Biochemist: Which surface does this minibinder cover? The target is a chemotaxis protein from a Lachnospiraceae bacterium, possibly just one domain of it.

Target sequence: MGERADEHLKQLAHAQEGIFDISGILEKWEASRKKLEKTSFDSINISDKAMNLSKEGKKLATELLSKYSQLAEKPDTDGIKDLEGLLEETVMAFQRLREVALLSSDTAHSLEQEAAMQREIAENVAASIDLIGRSINQAVACAELCEIKEVPFSI

Starting binder: SERMEELLEILIELAERLKRLLRLRRAAPPDGDPEEYERLLEEFFKIIKAFIKAVDEFEEAAEEE

The two are predicted to dock like this:
């Protein structure tokens, strides 16, 4: 009787401790969720920008091929100047695309890190809930064993 | 996309070398190595074609969404 009452109190204290742990963990989870939302939004914008810059780069690359073919068949000084201009424009476009590709890679790593953090937080929440559930189940089981059951008059 | 990033790094390096060679040809007598210039052009446009293929693959993947 006294030993079982002491065990119930220990289990209730564990359940209360688990509730406090969940509160702190949920605050961290909410902050992480907001950061992941922002990173996901940024990833969409970066992906759209990468697509547009890729199309621009392809267009310029195609113009370079065409201009080079023209010059290989019929070389001229004005054509060489035009080729140099296209190369300069193409370098700038490739550099912009490379910058966006690096941002996309950085964003992907951030998404991976945030996903790993949310998995860890979810595991900690699950562990706390499991501890609370076990403590409650044990307390209920002990109460049922210790309970004096009276037969109702209507029986 | 990692493949496209690799192609971009090579393309940027080759384009910068070609740009420097073109500027040297305009600014000074044509005493550079014309065979090296032609080899760089051939390599650059070979990789340009690979880049165009990589962009086509990227566009196709985006359209499947």
């Amino acid at each position: 009787m006294g030993e079982r009452a002491d065990e119930h109190l220990k289990q209730l204290a564990h359940a209360q401790e688990g509730i406090f742990d969940i509160s702190g963990i949920l605050e961290k989870w909410e902050a992480s969720r907001k950061k992941l939302e922002k990173t996901s939004f940024d990833s969409i914008n970066i992906s759209d920008k990468a697509m547009n810059l890729s199309k621009e780069g392809k267009k310029l690359a195609t113009e370079l091929l065409s201009k080079y073919s023209q010059l290989a068949e019929k070389p001229d000084t004005d054509g060489i100047k035009d080729l140099e201009g296209l190369l300069e424009e193409t370098v700038m476009a490739f550099q912009r695309l490379r910058e966006v590709a690096l941002l996309s890679s950085d964003t992907a790593h951030s998404l991976e890190q945030e996903a790993a953090m949310q998995r860890e937080i979810a595991e900690n929440v699950a562990a706390s809930i499991d501890l609370i559930g076990r403590s409650i189940n044990q307390a209920v089981a002990c109460a049922e064993l210790c309970e004096i059951k009276e037969v109702p008059f209507s029986i | 996309s990692e493949r496209m990033e690799e192609l971009l790094e090579i393309l940027i390096e080759l384009a910068e070398r070609l740009k420097r060679l073109l500027r040297l040809r305009r600014a000074a007598p044509p005493d550079g190595d014309p065979e090296e210039y032609e080899r760089l052009l051939e390599e650059f446009f070979k990789i340009i074609k690979a880049f165009i293929k990589a962009v086509d693959e990227f566009e196709e993947a985006a359209e499947e969404e």

Structural biologist: It covers a helical face. The binder's two helices lie over the target's hydrophobic L64, L65, Y68, L87, F94 and L97, with salt bridges to its K58 and E84. Every structure and every verdict on binding here comes from computation, not measurement. Each step is compared with the reference, the best design so far.

Biochemist: What does the binder mutation D31->A do?

Structural biologist: It is predicted to bind better and becomes the reference. Neither side chain at this loop position holds a lasting contact with the target, and binder L22 and I48 lose touch with target L87 and L65, respectively. The contacts don't explain the gain.

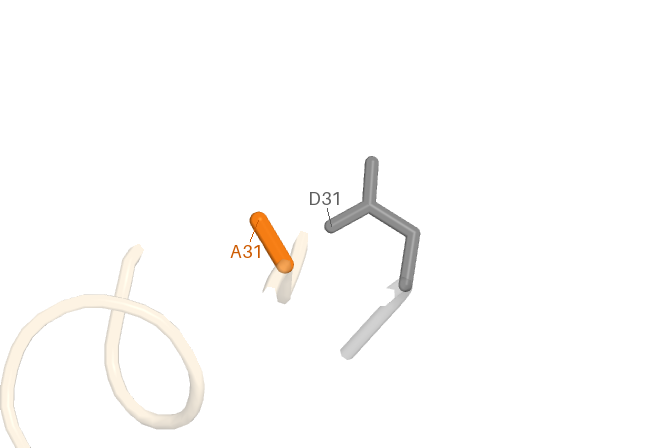
D31->A has no target residue close enough to draw; close-ups show old side chains in gray, new ones in orange and target residues in blue. Only one of the repeated predictions is pictured each time, with dashes for its possible hydrogen bonds; the text follows the consensus of the predictions, so the two can differ.

Biochemist: And L22->A with F58->Y?

Structural biologist: Predicted affinity is much higher, so both carry forward. In helix 1, A22 gives up leucine's contact with target E84. In helix 2, Y58 keeps target M51 and adds S54. A hydroxyl may suit that partly polar spot, but neither mutation can take the credit alone.

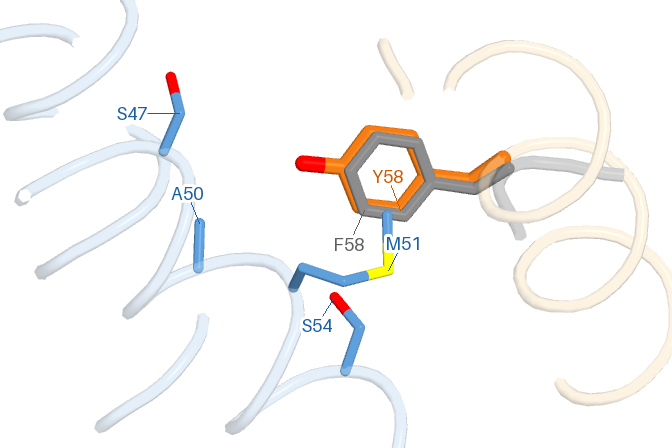
F58->Y beside target A50, M51 and S54.

Biochemist: What about F44->Y and Y58->F, both in helix 2?

Structural biologist: The variant is a far poorer predicted binder, with no reliable placement on the target. Binder F44 lies against target L64 and L87, where a hydroxyl could be costly to bury. Earlier designs dock with F58, which casts suspicion on Y44, though the reversal also removes the tyrosine beside target S54.

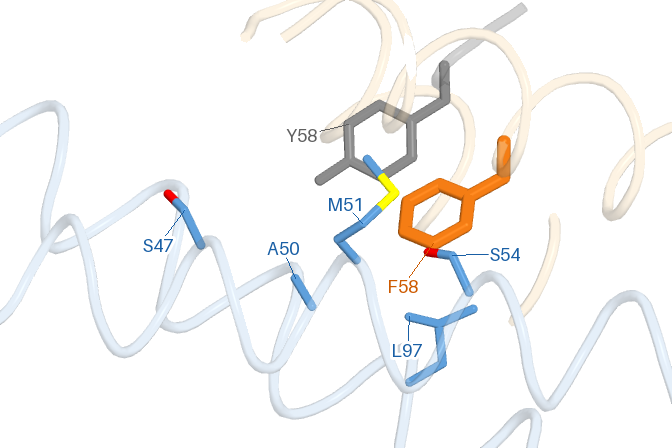
Y58->F, overlaid on the earlier pose, near target M51, S54 and L97.

Biochemist: F45->G on its own?

Structural biologist: It underperforms in silico. The helix 2 ring covers target L64, L65 and Y68, whereas glycine only grazes Y68. The binder shifts, gaining contacts with target L87 and V91 while its L8 leaves F94. Uncovering that hydrophobic patch probably costs more than the shift returns.

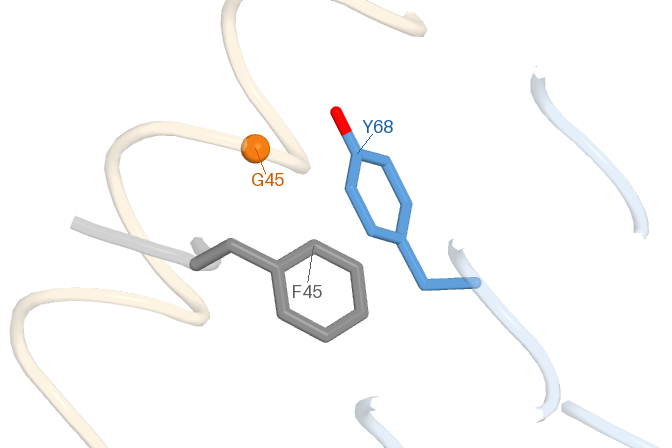
F45->G beside target Y68.

Biochemist: Next come E9->Q, Y58->E, E59->K and A62->M.

Structural biologist: Together they are predicted to bind far worse. In helix 1, Q9 reduces a salt bridge with target R98 to a hydrogen bond. In helix 2, E58 abandons target M51 and S54, and K59 loses the bridge to target K58, whose charge it now shares. M62 settles against M51, apparently too little compensation.

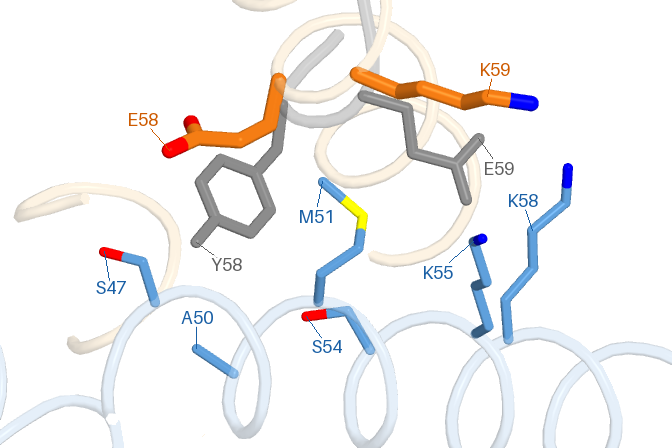
Y58->E and E59->K near target M51, S54, K55 and K58.

Biochemist: How do L8->K and F45->I fare?

Structural biologist: Predicted affinity is much lower, and no convincing complex emerges. Lysine puts a charge where L8, in helix 1, meets target F94 and L97. Isoleucine replaces the broad ring over target L64, L65 and Y68. Either could contribute.

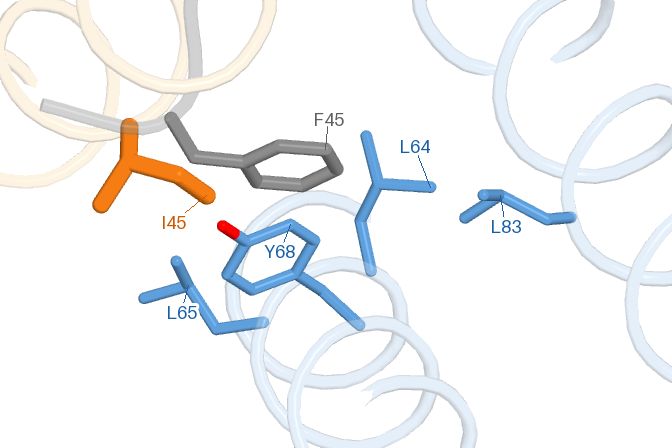
F45->I near target L64, L65 and Y68.

Biochemist: And L8->M with E59->K?

Structural biologist: This pair underperforms badly in silico, leaving the binder's position uncertain. Methionine is hydrophobic but more flexible than the leucine against target F94 and L97. K59 again replaces a salt bridge partner of target K58 with a like charge, making it a plausible but unproven culprit.

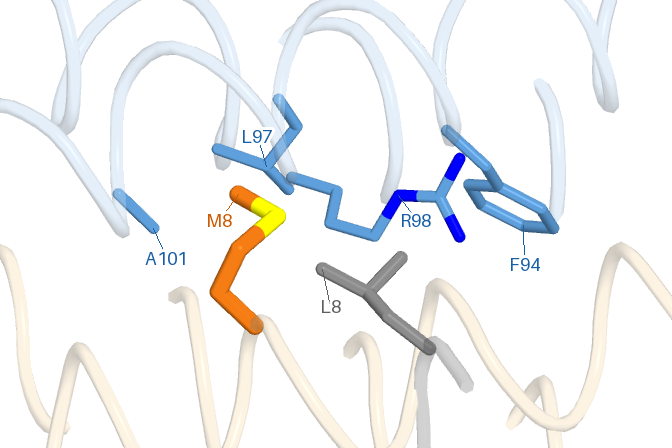
L8->M, overlaid on the earlier pose, near target F94, L97 and R98.

Biochemist: What happens with L11->I and I52->L?

Structural biologist: They make a much poorer predicted binder. I11, in helix 1, still meets target F94. L52, in helix 2, keeps target A61 but trades K58 and T62 for L65. The binder shifts and its L8 leaves F94, suggesting that branching matters here even at equal size.

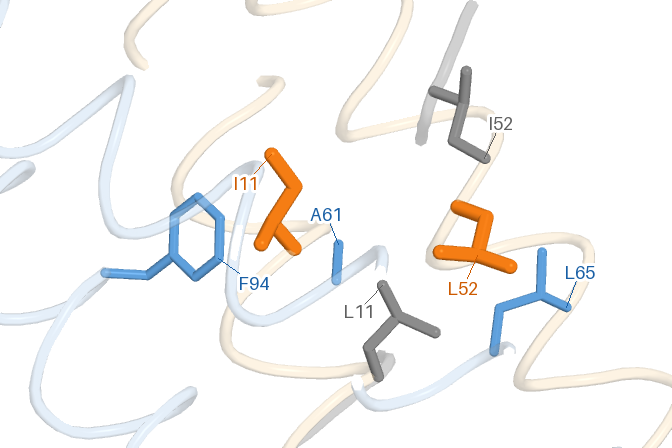
I52->L and L11->I with target A61, L65 and F94.

Biochemist: Now E5->I, F45->G, I48->L and A62->F?

Structural biologist: The combination outperforms the reference in silico and replaces it, in a shifted pose. In helix 1, position 5 moves from target A101 to L102. In helix 2, F62 rests on target A50 and M51, where alanine only brushes M51. Position 48 swaps target A61 and F94 for L64, L65 and Y68, the very patch G45 vacates. That may be why glycine is acceptable now, though no mutation's share is isolated.

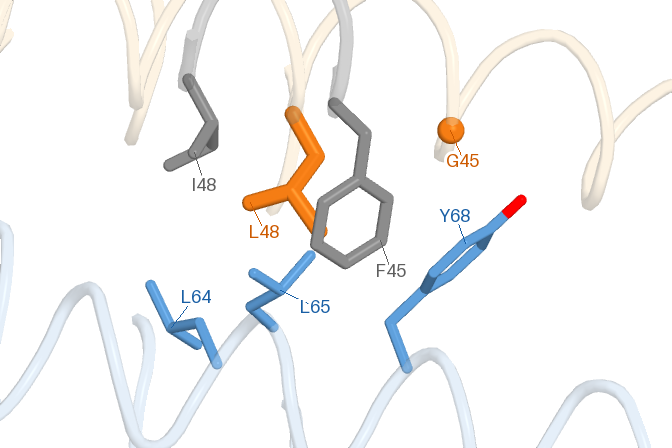
I48->L and F45->G with target L64, L65 and Y68.

Biochemist: What does E9->T change?

Structural biologist: Predicted affinity is about level, and the reference stays. Threonine replaces the salt bridge to target R98 with a hydrogen bond, while binder I5 picks up target A101. A neutral polar partner seems adequate here.

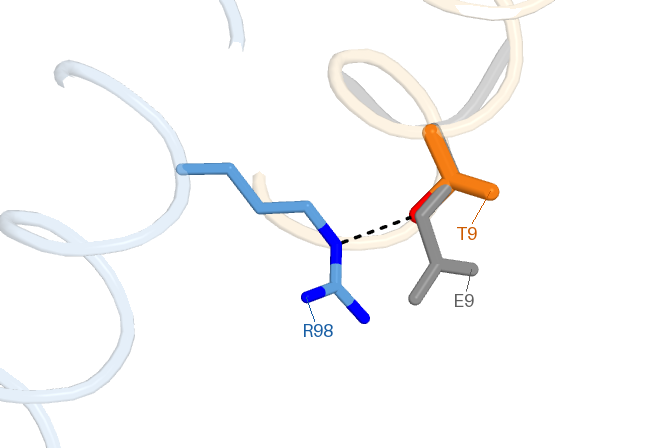
E9->T beside target R98.

Biochemist: And E16->D with V55->I?

Structural biologist: That variant is predicted to bind much worse. D16, in helix 1, still touches target V91, and I55, in helix 2, leans more fully on F94. Yet binder R26 loses packing against target T77 and E84, and Y58 loses its hydrogen bond to S54. Small changes in length may unsettle distant contacts.

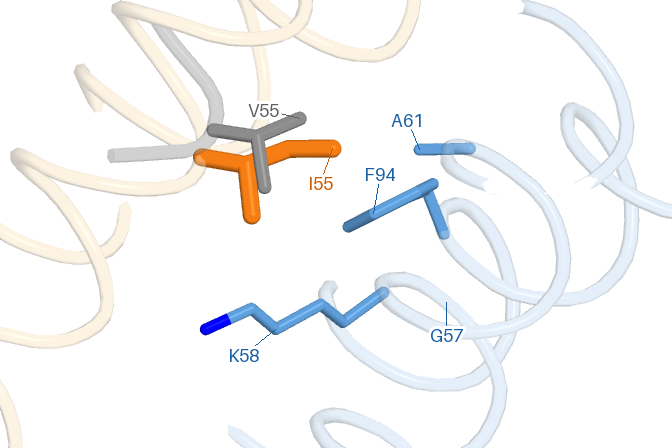
V55->I near target K58, A61 and F94.

Biochemist: How about P29->Y and K49->Q?

Structural biologist: They perform about the same as the reference in silico and are not kept. Unlike proline, the loop's Y29 reaches target P75, D76 and I80, hydrogen bonding to the P75 backbone. But binder R25 and R26 release target I80 and T77, perhaps cancelling the benefit. Position 49, in helix 2, stays unengaged.

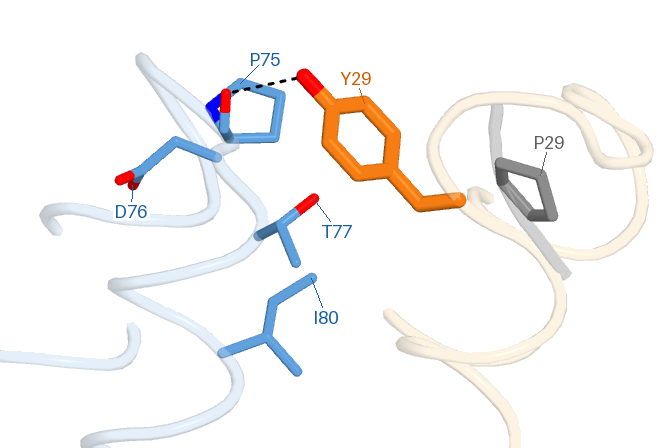
P29->Y near target P75, D76, T77 and I80.

Biochemist: L8->I, E9->D, E59->T and F62->M?

Structural biologist: Predicted binding is essentially unchanged, so the reference stands. I8 keeps target L97 and R98 but not F94, and D9 preserves the R98 salt bridge. T59 gives up the K58 bridge, M62 covers target A50, M51 and S54, and binder Y58 loses its hydrogen bond. Keeping positions 8 and 62 hydrophobic may help absorb those losses.

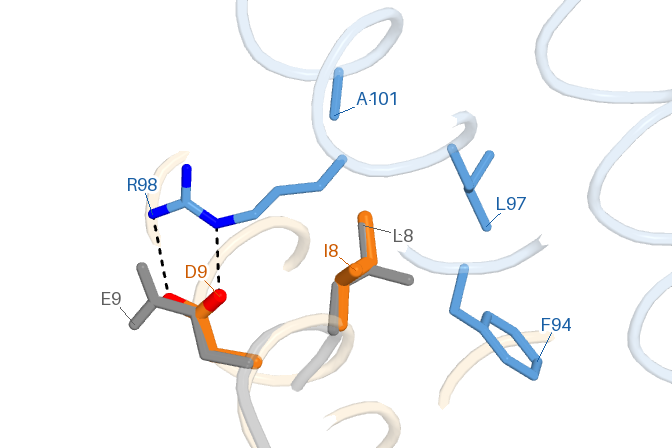
L8->I and E9->D near target F94, L97 and R98.

Biochemist: What about E9->H with E59->A?

Structural biologist: Predicted affinity is lower. H9 makes only glancing contact with target R98, and A59 touches target K58 without pairing with its charge. Each salt bridge is dispensable in an earlier step, so losing both without a replacement hydrogen bond may be the problem.

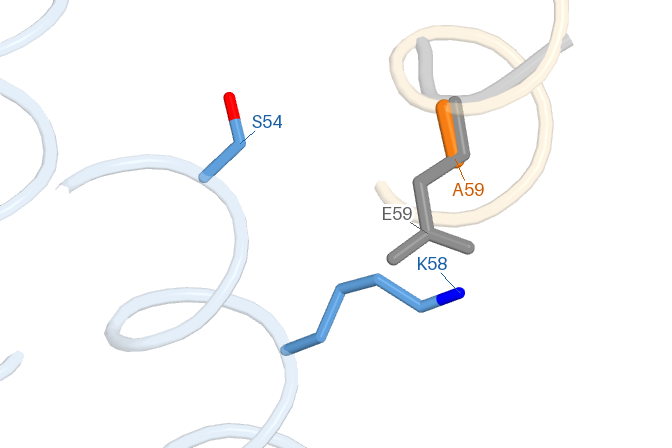
E59->A near target S54 and K58.

Biochemist: And E16->L, L18->F, K19->R and F44->M?

Structural biologist: These are predicted to bind far worse, with no trustworthy docking. In the reference, E16 meets target V91, while L18, K19 and F44 converge on target L87, and K19 also bridges to E88. Reshaping that whole cluster may spoil the fit, but the blame can't be divided.

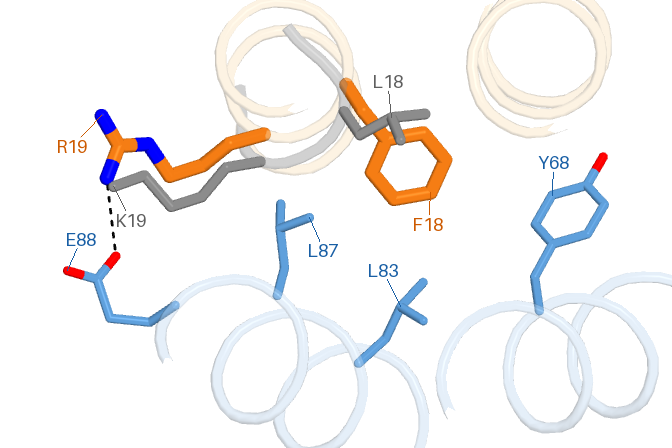
K19->R and L18->F near target L83, L87 and E88.

Biochemist: L8->E alone?

Structural biologist: It is a poorer predicted binder. Glutamate forms a salt bridge with target R98 but leaves F94 and L97. The pose shifts, bringing binder M4 onto those residues, while E9 loses its own R98 bridge. The likely result is a relocated charge pair at the expense of a well-placed leucine.

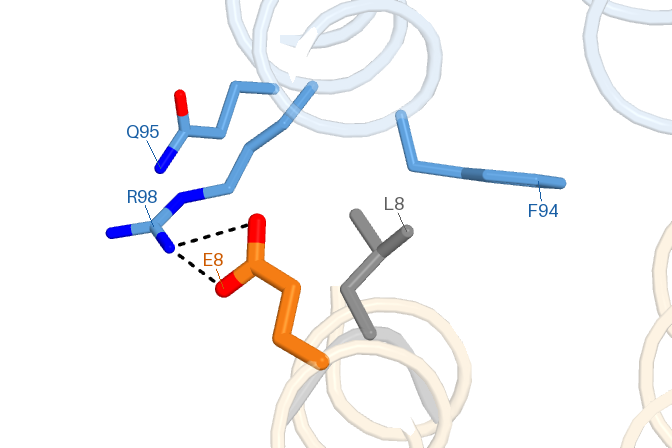
L8->E with target F94, Q95 and R98.

Biochemist: Which design comes out best?

Structural biologist: The one carrying E5->I, L22->A, D31->A, F45->G, I48->L, F58->Y and A62->F. It is predicted to bind far better than the start, with a confidently modelled interface.

Final binder: SERMIELLEILIELAERLKRLARLRRAAPPAGDPEEYERLLEEFGKILKAFIKAVDEYEEAFEEE

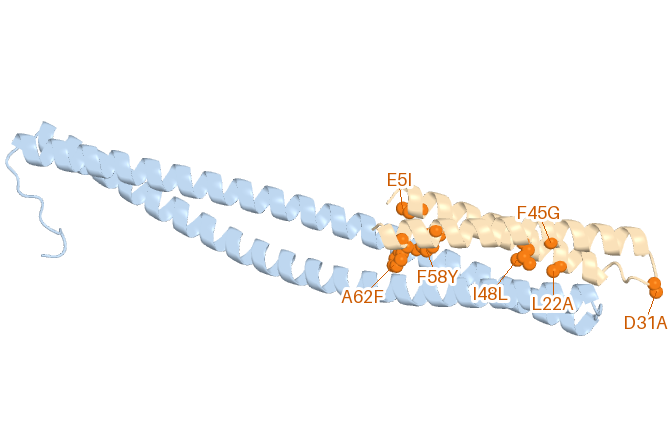
The final complex, with the target pale blue, the binder pale orange and side chains that differ from the start as orange spheres.

Biochemist: So what does this target want from a binder?

Structural biologist: The predictions favor a long hydrophobic seam. Binder L8, L11, I12 and F51 surround target F94, while L18 and F44 cover L87. Target L64, L65 and Y68 want a large nonpolar partner, supplied by F45 or, in the shifted pose, L48. At one end, binder I5 meets target L102, and Y58 and F62 cover S54 and M51, though these arrive in combinations.

Along the edges, the predictions favor complementary side chains: acidic or hydrogen-bonding residues at binder 9 for target R98, glutamate or possibly threonine at 59 near K58, and basic K19 and R26 for E88 and E84.

They argue against a charge at binder 8 and against removing F45 with nothing to cover its patch. Less certainly, since these mutations come in groups, avoid lysine at 59, replacing F44, and even conservative swaps at 11, 16, 52 and 55.